# Designing a nanobody against PurS

The target is phosphoribosylformylglycinamidine synthase subunit PurS, from an unclassified Helicobacter.

Target sequence: MIKVKIEVSTREGILDPEAKAIYTALLHIDDKVASLKKSTVFYIDLDVSCVNEANMKAIALCEELLVNLVIQDYKIEVLS

Starting nanobody, numbered sequentially along the chain: EVQLVESGGGLVQPGGSLRLSCAASGRTDYLFMMAWFRQAPGQEREFVAGIIIARDTTLYADSVRGRFTNSRDNSKNTLYLQMNSLRAEDTAVYYCAAPRIYSPFRRLRPELYAYWGQGTLVTVSS

Folding the sequences together gives this model.
């Protein structure tokens, strides 16, 4: 088993409507909030024996389901 | 831990060539990608060239495309940078680096790279 951490967020320069809505609501609580960004994190156990295979499978999962590459980016970290 | 050691830097005339080497040791089973960065005096480190090891896919900065060739010796965990048609603006300390985090849109950014060599100086001067 190899565990991977996948963080999914909106690409730089693209508006995240949910984050904007949350930010607008936060300004009603504290008008000193300067910005907001959010991410979704997945922790996935992969039944593979090497790091290179884990990275390749994680990339495939991102691009087939977890990430909309038109508007989102992802970061993969293999955890021991 | 992964350790990276660069070699092959030196003084060369404009239009000349050099070949840099980066030997990787330690936990090399964690290497998914290896890259070259360079830093000129007073400037930030910038991406030069990289390779995604599993796919043997090479990446180049626009400033070096067509002049530099990245390659890897799979049996020795060694990354090479063949630098041809060198120009004065190529003068810099060249660093070998490897990331621990993969991101398709951020893989040229030095902040994603966890492992760095000590650097090798390349001077292009007449």
């Amino acid at each position: 088993m190899i565990k991977v951490k996948i963080e999914v967020s909106t690409r730089e320069g693209i508006l995240d409507p949910e984050a904007k809505a949350i930010y607008t609501a936060l300004l009603h609580i504290d008008d000193k909030v300067a910005s907001l960004k959010k991410s979704t994190v997945f922790y996935i156990d992969l039944d593979v024996s090497c790091v290179n295979e884990a990275n390749m499978k994680a990339i495939a999962l991102c691009e087939e389901l977890l990430v909309n590459l038109v508007i989102q980016d992802y970061k993969i970290e293999v955890l021991s | 831990e992964v350790q990276l050691v660069e070699s092959g830097g030196g003084l060369v005339q404009p239009g000349g060539s050099l070949r840099l080497s980066c030997a990787a040791s330690g936990r090399t089973d964690y290497l998914f990608m290896m890259a070259w960065f360079r830093q000129a005096p007073g400037q930030e480190r910038e991406f030069v060239a990289g390779i995604i090891i599993a796919r043997d896919t090479t990446l180049y900065a626009d400033s070096v495309r067509g002049r530099f060739t990245n390659s890897r010796d799979n049996s020795k965990n060694t990354l090479y940078l063949q630098m041809n048609s060198l120009r004065a603006e190529d003068t810099a300390v060249y660093y070998c680096a490897a990331p621990r985090i993969y991101s398709p849109f951020r893989r040229l950014r030095p902040e994603l790279y966890a492992y760095w060599g000590q650097g090798t100086l390349v001077t292009v001067s007449s």

All structures and binding effects described here come from computation, not from measurement.

## 1. P104Y

In the binder's CDR3, P104 rests against target Y74. What happens when it becomes tyrosine?

Prediction: The mutant is a better predicted binder and becomes the parent sequence, on which the next mutations are made. Y104 touches target L69 as well as Y74, and its backbone hydrogen-bonds to D73 and the Y74 backbone, although binder R106 loses a salt bridge to D73. Unlike proline, tyrosine has a backbone NH, which probably helps the loop pair with the target's strand.

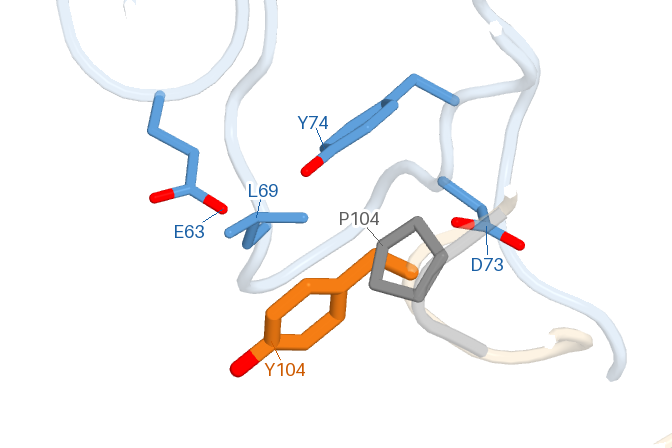
P104Y near target L69, D73 and Y74, with the old side chain gray, the new one orange and target residues blue. Each close-up shows one of several predicted models, with close polar atoms joined by dashes; a bond that most other predictions lack is treated as absent in the text.

## 2. R100K, I101V, F105L

Binder R100 forms a salt bridge with target E77, I101 lies against K75 and E77, and F105 against R11 and D73. How do smaller relatives of these CDR3 residues fare?

Prediction: The mutant ranks lower than the parent sequence. K100 has no stable contact and V101 keeps only target E77, while L105 retains the phenylalanine's partners. Shorter reach along the strand may be the cost.

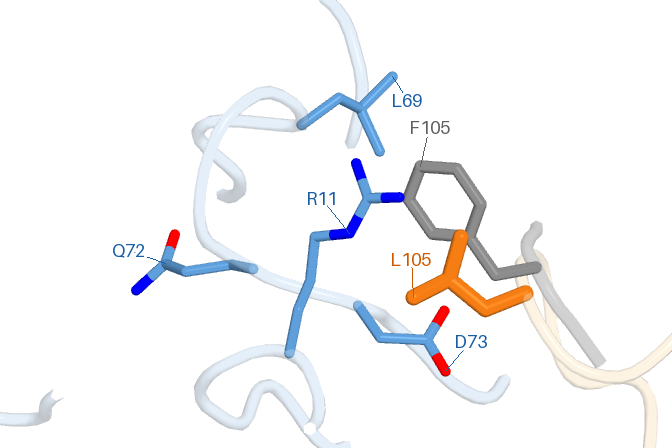
F105L beside target R11, L69, Q72 and D73.

## 3. Y30F, Y102M, Y104M

Binder Y30, in CDR1, touches target V51. Y102 lies against target I59 and Y74 and pairs its backbone with I76, while Y104 covers L69 and Y74. What follows from replacing these tyrosines with other hydrophobic residues?

Prediction: The predicted effect is strongly negative, and no reliable binding pose emerges. Flexible methionines may be poor substitutes for the rings around target Y74, though the mutations cannot be judged separately.

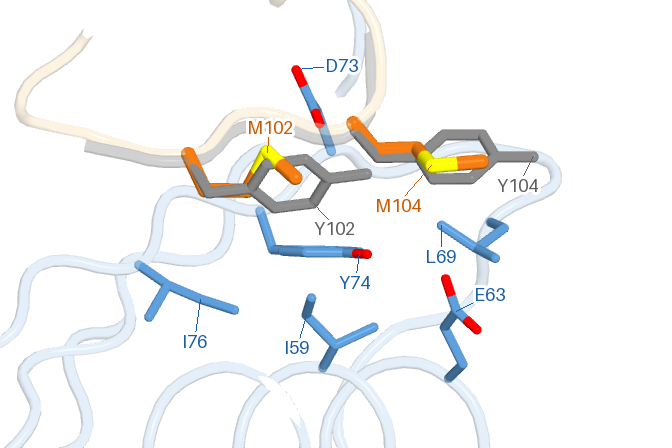
Y104M and Y102M near target I59, L69, Y74 and I76.

## 4. R55Y, F105K, R109N

Binder R55, in CDR2, leans on target M56, F105 meets R11 and D73, and R109 forms a salt bridge with E12. What does this redistribution of positive charge do?

Prediction: This is a much poorer predicted binder, with no dependable placement on the target. Plausibly, lysine is unwelcome beside target R11, and neutral asparagine cannot replace the salt bridge.

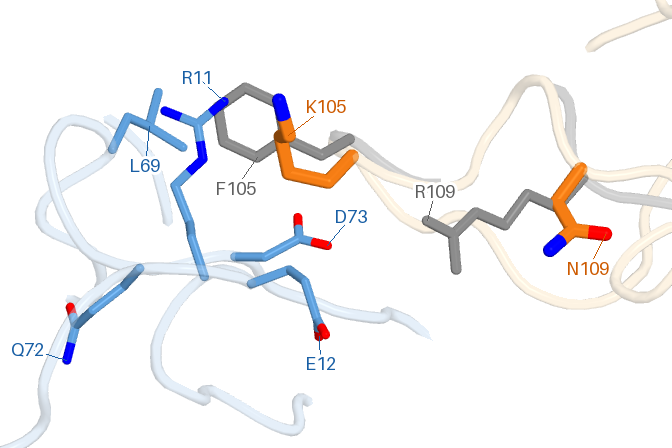
F105K and R109N near target R11, E12 and D73.

## 5. Y30K, L31F, S103T

Binder Y30 contacts target V51, L31 grazes N52, and S103 hydrogen-bonds to D73 and the Y74 backbone. How does the interface respond when all three change?

Prediction: The mutant ranks lower. Neither K30 nor F31 holds a contact. T103 touches target K75 but lacks the serine's hydrogen bonds, and binder Y104 loses its backbone pairing with Y74. Threonine's extra methyl group may disturb the fit against the strand.

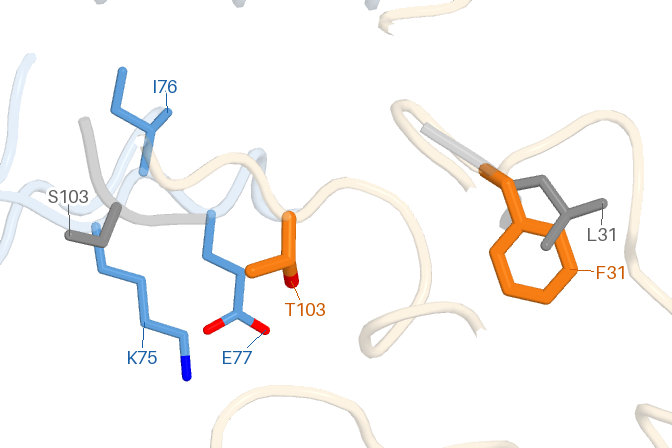
S103T and L31F, with the earlier binder overlaid on the new pose, shown with target K75, I76 and E77.

## 6. L31E, R100F, Y102R

Binder L31 only brushes target N52, R100 pairs with E77, and Y102 contacts I59, Y74 and I76. What comes of trading charged and uncharged side chains here?

Prediction: A large negative effect is predicted, and the pose is uncertain. One possible reason is that arginine at binder position 102 brings a charge to a largely hydrophobic patch.

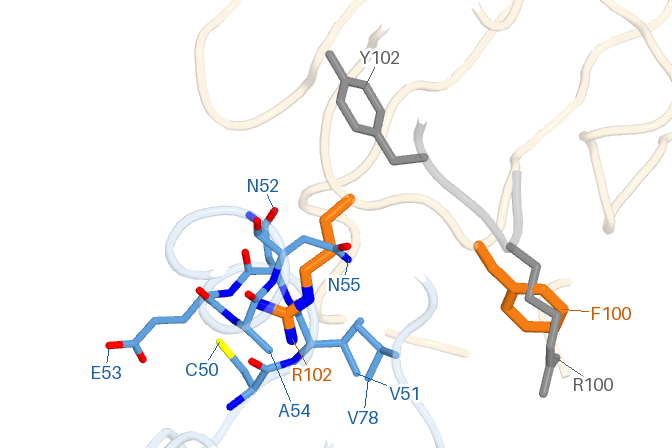
Y102R and R100F, overlaid on the earlier design's pose, with target V51, N52, N55 and V78.

## 7. I101L, R106T

Binder I101 lies against target K75 and E77. In the parent sequence, R106 forms a salt bridge with target E12 but also sits near the positive K37 and K75. Is it a help or a hindrance to remove that charge while swapping isoleucine for its isomer?

Prediction: The mutant is a poorer predicted binder. L101 keeps the same partners, whereas T106 only skims target D73. The lost salt bridge may outweigh any relief from repulsion.

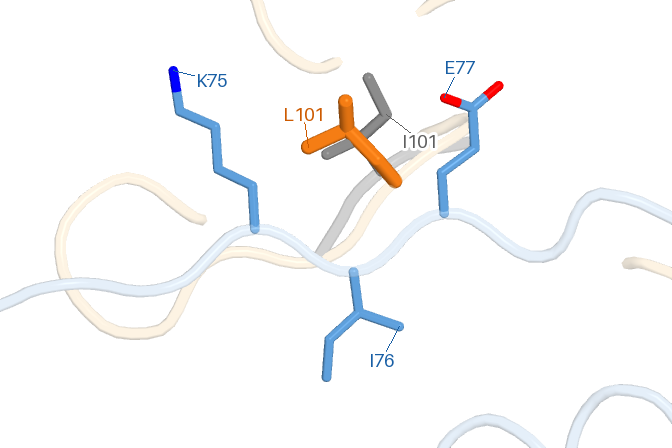
I101L beside target K75, I76 and E77.

## 8. F32E

Binder F32, in CDR1, sits against N52, N55, M56 and I59 on a target helix. How does glutamate do in its place?

Prediction: It ranks far lower, and the complex cannot be placed with confidence. This mutation alone is responsible, probably because it removes a ring from an uncharged, partly greasy surface and offers a carboxylate with no partner.

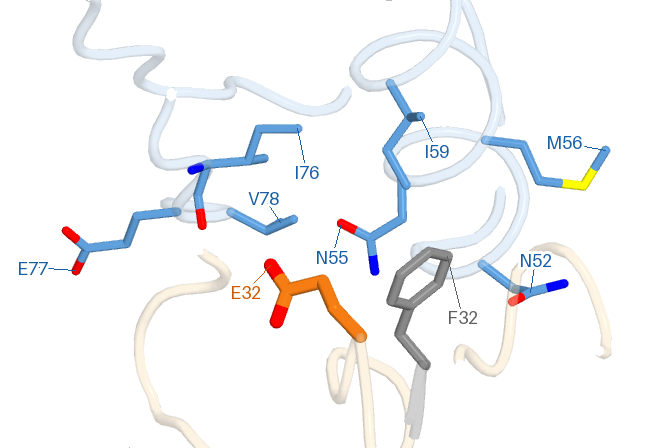
F32E near target N52, N55, M56 and I59.

## 9. F32N, F105Q, R109D

Binder F32 lies on the target helix, F105 on R11 and D73, and R109 pairs with E12. What is the effect of two amides and a charge reversal?

Prediction: The predicted effect is negative. N32 makes only glancing contact with target N55 and I76, and D109 has no stable partner. Q105 adds hydrogen bonds to the backbone of target L69 and Q72, but these apparently cannot make up for the losses.

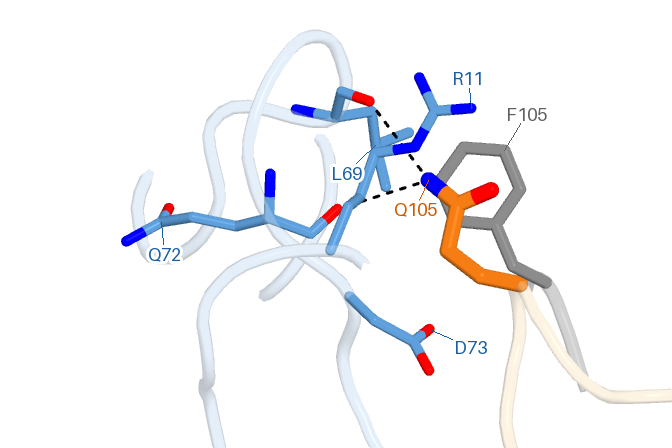
F105Q beside target R11, L69, Q72 and D73.

## 10. D29F, Y104L

Binder D29 is only just in contact with target V51, while Y104 covers L69 and Y74 and bonds to the strand through its backbone. What if both become purely hydrophobic?

Prediction: The mutant ranks lower, and its pose is unreliable. Leucine still has a backbone NH, so the missing ring may matter, but D29F could equally be responsible.

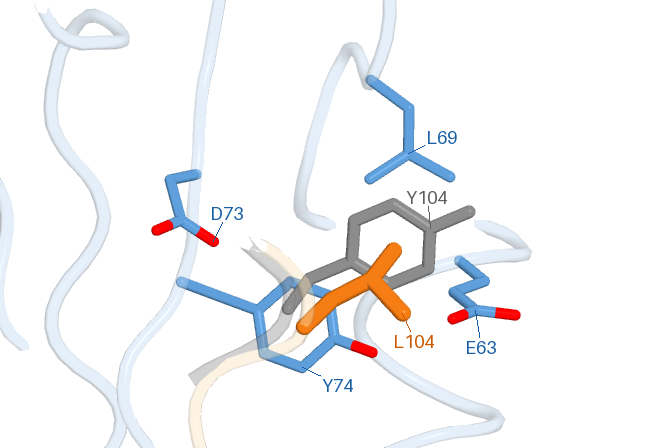
Y104L near target E63, L69, D73 and Y74.

## 11. R55L, F105Y

Binder R55 touches target M56. F105 lies against target R11 and D73, with a backbone hydrogen bond to D73. What results from removing a charge at one site and adding a hydroxyl at the other?

Prediction: This is a much better predicted binder, and it becomes the parent sequence. L55 settles against target I59. Y105 keeps the earlier contacts, reaches target L69, and hydrogen-bonds to R11 and the L69 backbone. Leucine likely suits the hydrophobic helix face, and tyrosine the polar groups of the loops, but their shares of the gain are unknown.

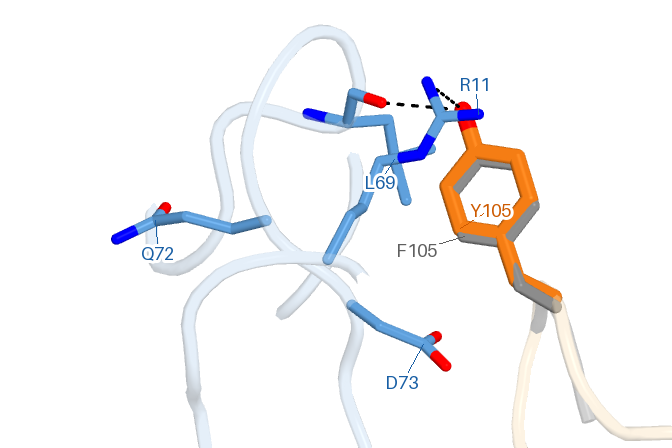
F105Y beside target R11, L69, Q72 and D73.

## 12. I101S, Y105F, R106G

Binder I101 contacts target K75 and E77, Y105 hydrogen-bonds to R11 and the L69 backbone, and R106 pairs with E12. How does trimming all three side chains turn out?

Prediction: The mutant ranks below the parent sequence. S101 keeps its neighbors, but F105 lacks the hydroxyl's bonds and G106 has no salt bridge. This fits a useful role for the hydroxyl without isolating it.

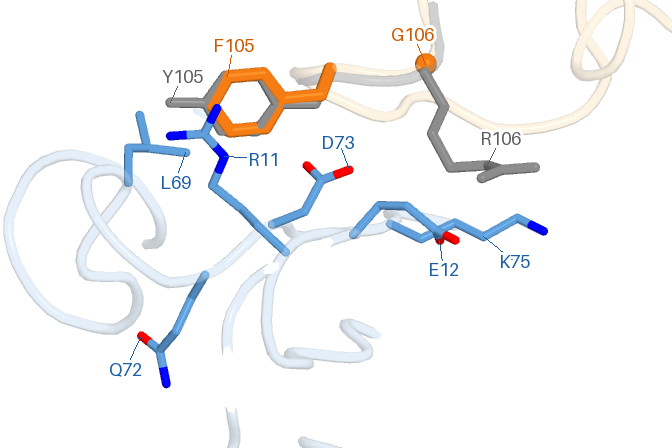
Y105F and R106G near target R11, E12, L69 and D73.

## 13. Y30T, Y104V, Y105E

Binder Y30 rests on target V51, Y104 on L69 and Y74, and Y105 on R11, L69 and D73. What happens with threonine, valine and glutamate in place of the rings?

Prediction: The predicted effect is strongly negative. T30 hardly reaches target V51. V104 makes backbone bonds to the strand but misses target L69. E105 touches target R11 yet lies near the acidic E12 and D73, so repulsion probably adds to the loss of packing.

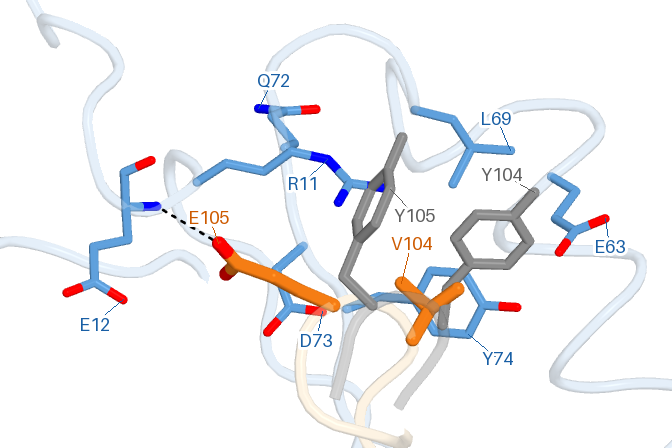
Y105E and Y104V near target R11, E12, L69, D73 and Y74.

## 14. F32E, Y102T, Y105Q

In the current parent sequence, F32 touches target N55, Y102 lies against I59, Y74 and I76, and Y105 against R11, L69 and D73. How do polar replacements fare?

Prediction: The mutant is a far poorer predicted binder, with no trustworthy pose. F32E did similar damage alone in the earlier parent sequence, so little can be concluded about the other mutations.

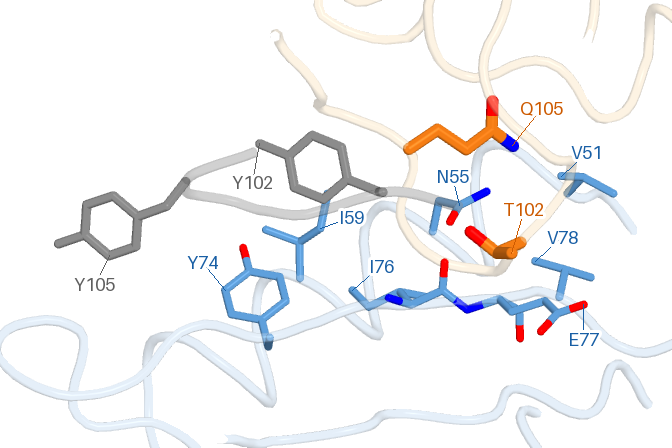
Y105Q and Y102T, overlaid on the earlier design's pose, with target N55, I59, Y74 and I76.

## 15. F32D

Binder F32 lies against target N55. What does aspartate, a shorter acid than glutamate, do here?

Prediction: It ranks far lower, and no convincing pose is found. Both acids have now been costly alone, suggesting that this site needs the ring's bulk, tolerates negative charge poorly, or both.

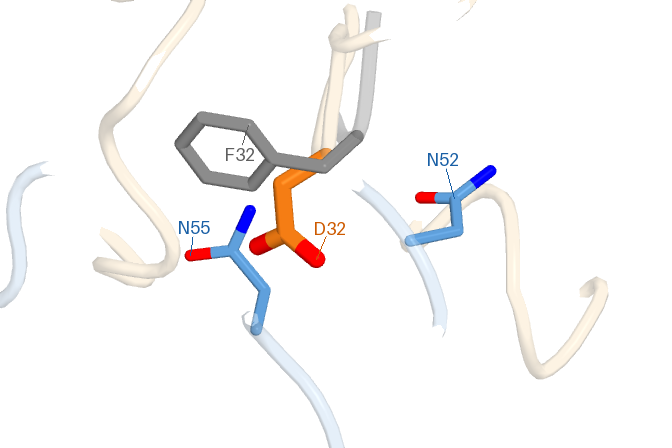
F32D, overlaid on the earlier design's pose, near target N52 and N55.

## 16. F32Q, R100K

Binder F32 contacts target N55, while R100 now only brushes I76 and E77. What follows from a neutral amide at the first site and lysine at the second?

Prediction: The predicted effect is large and negative. Q32 hydrogen-bonds to target N55 and the I76 backbone, and K100 has no lasting contact. Hydrogen bonds seem a poor exchange for the ring, although the lysine may contribute.

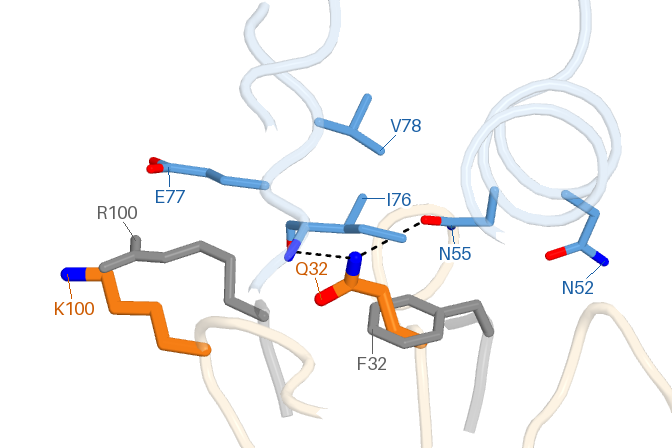
F32Q and R100K near target N55, I76 and E77.

## 17. P99T, R100K, L108F

In CDR3, binder P99 and L108 have no stable target contact, and R100 grazes target I76 and E77. What do changes at these peripheral positions bring?

Prediction: The mutant ranks higher and becomes the parent sequence. T99 and F108 still make no steady contact, and K100 remains marginal. Elsewhere, binder F32 gains target I59 and I76 and L55 gains M56, while Y102 loses side-chain packing on I76 and L31 its bond to N52. The mutated residues' contacts do not explain the gain, which may reflect a change in loop shape. R100K also appeared in lower-ranking mutants, so it cannot be credited alone.

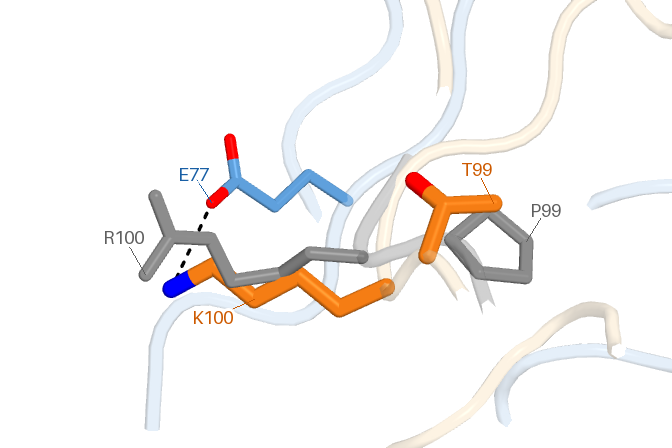
R100K and P99T, shown with target E77.

## 18. Y104F

Binder Y104 covers target L69 and Y74, and its backbone bonds to D73 and Y74. Does its hydroxyl matter?

Prediction: The mutant ranks about level with the parent sequence, which is kept. F104 makes the same contacts, suggesting that the ring and backbone do the work.

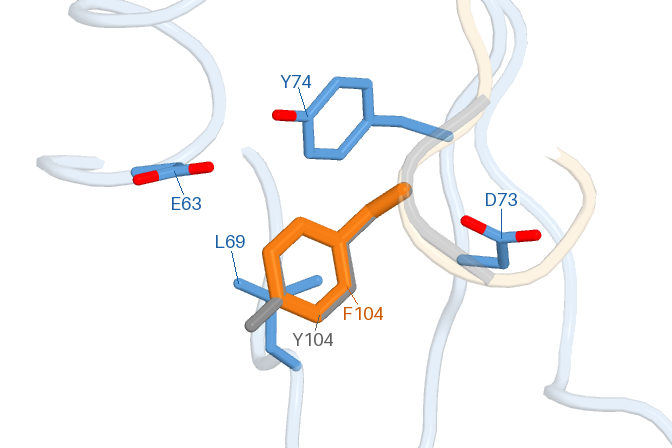
Y104F near target E63, L69, D73 and Y74.

## What the predictions favor

The best design is mutant 17, carrying R55L, P99T, R100K, P104Y, F105Y and L108F. It is a far better predicted binder than the start, and its interface is modelled with confidence.

Final sequence: EVQLVESGGGLVQPGGSLRLSCAASGRTDYLFMMAWFRQAPGQEREFVAGIIIALDTTLYADSVRGRFTNSRDNSKNTLYLQMNSLRAEDTAVYYCAATKIYSYYRRFRPELYAYWGQGTLVTVSS

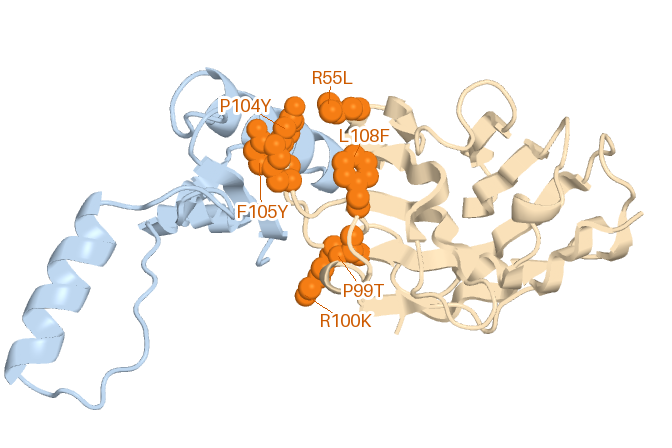
The final complex, with the target pale blue, the binder pale orange and side chains that differ from the start as orange spheres.

The predictions favor a CDR3 that runs along the target strand from D73 to E77. Binder Y102 and Y104 pair their backbones with it and place their rings on target I59, L69 and Y74. Position 104 accepts tyrosine or phenylalanine, and tyrosine outranks proline. Between the rings, serine at 103 hydrogen-bonds to target D73. Tyrosine at 105 appears well suited to target R11 and the L69 backbone, and R109 supplies a salt bridge to E12.

On the target helix, the favored binder side chains are aromatic or hydrophobic: Y30 against V51, F32 against N55 and I59, and L55 against M56 and I59.

The clearest thing to avoid is an acid at binder position 32. Mutants with amides there, non-aromatic residues at 102, 104 or 105, or no arginine at 106 or 109 also rank lower, though always alongside other mutations. Overall, the predictions favor keeping the rings and adding hydrogen bonds without giving up their packing.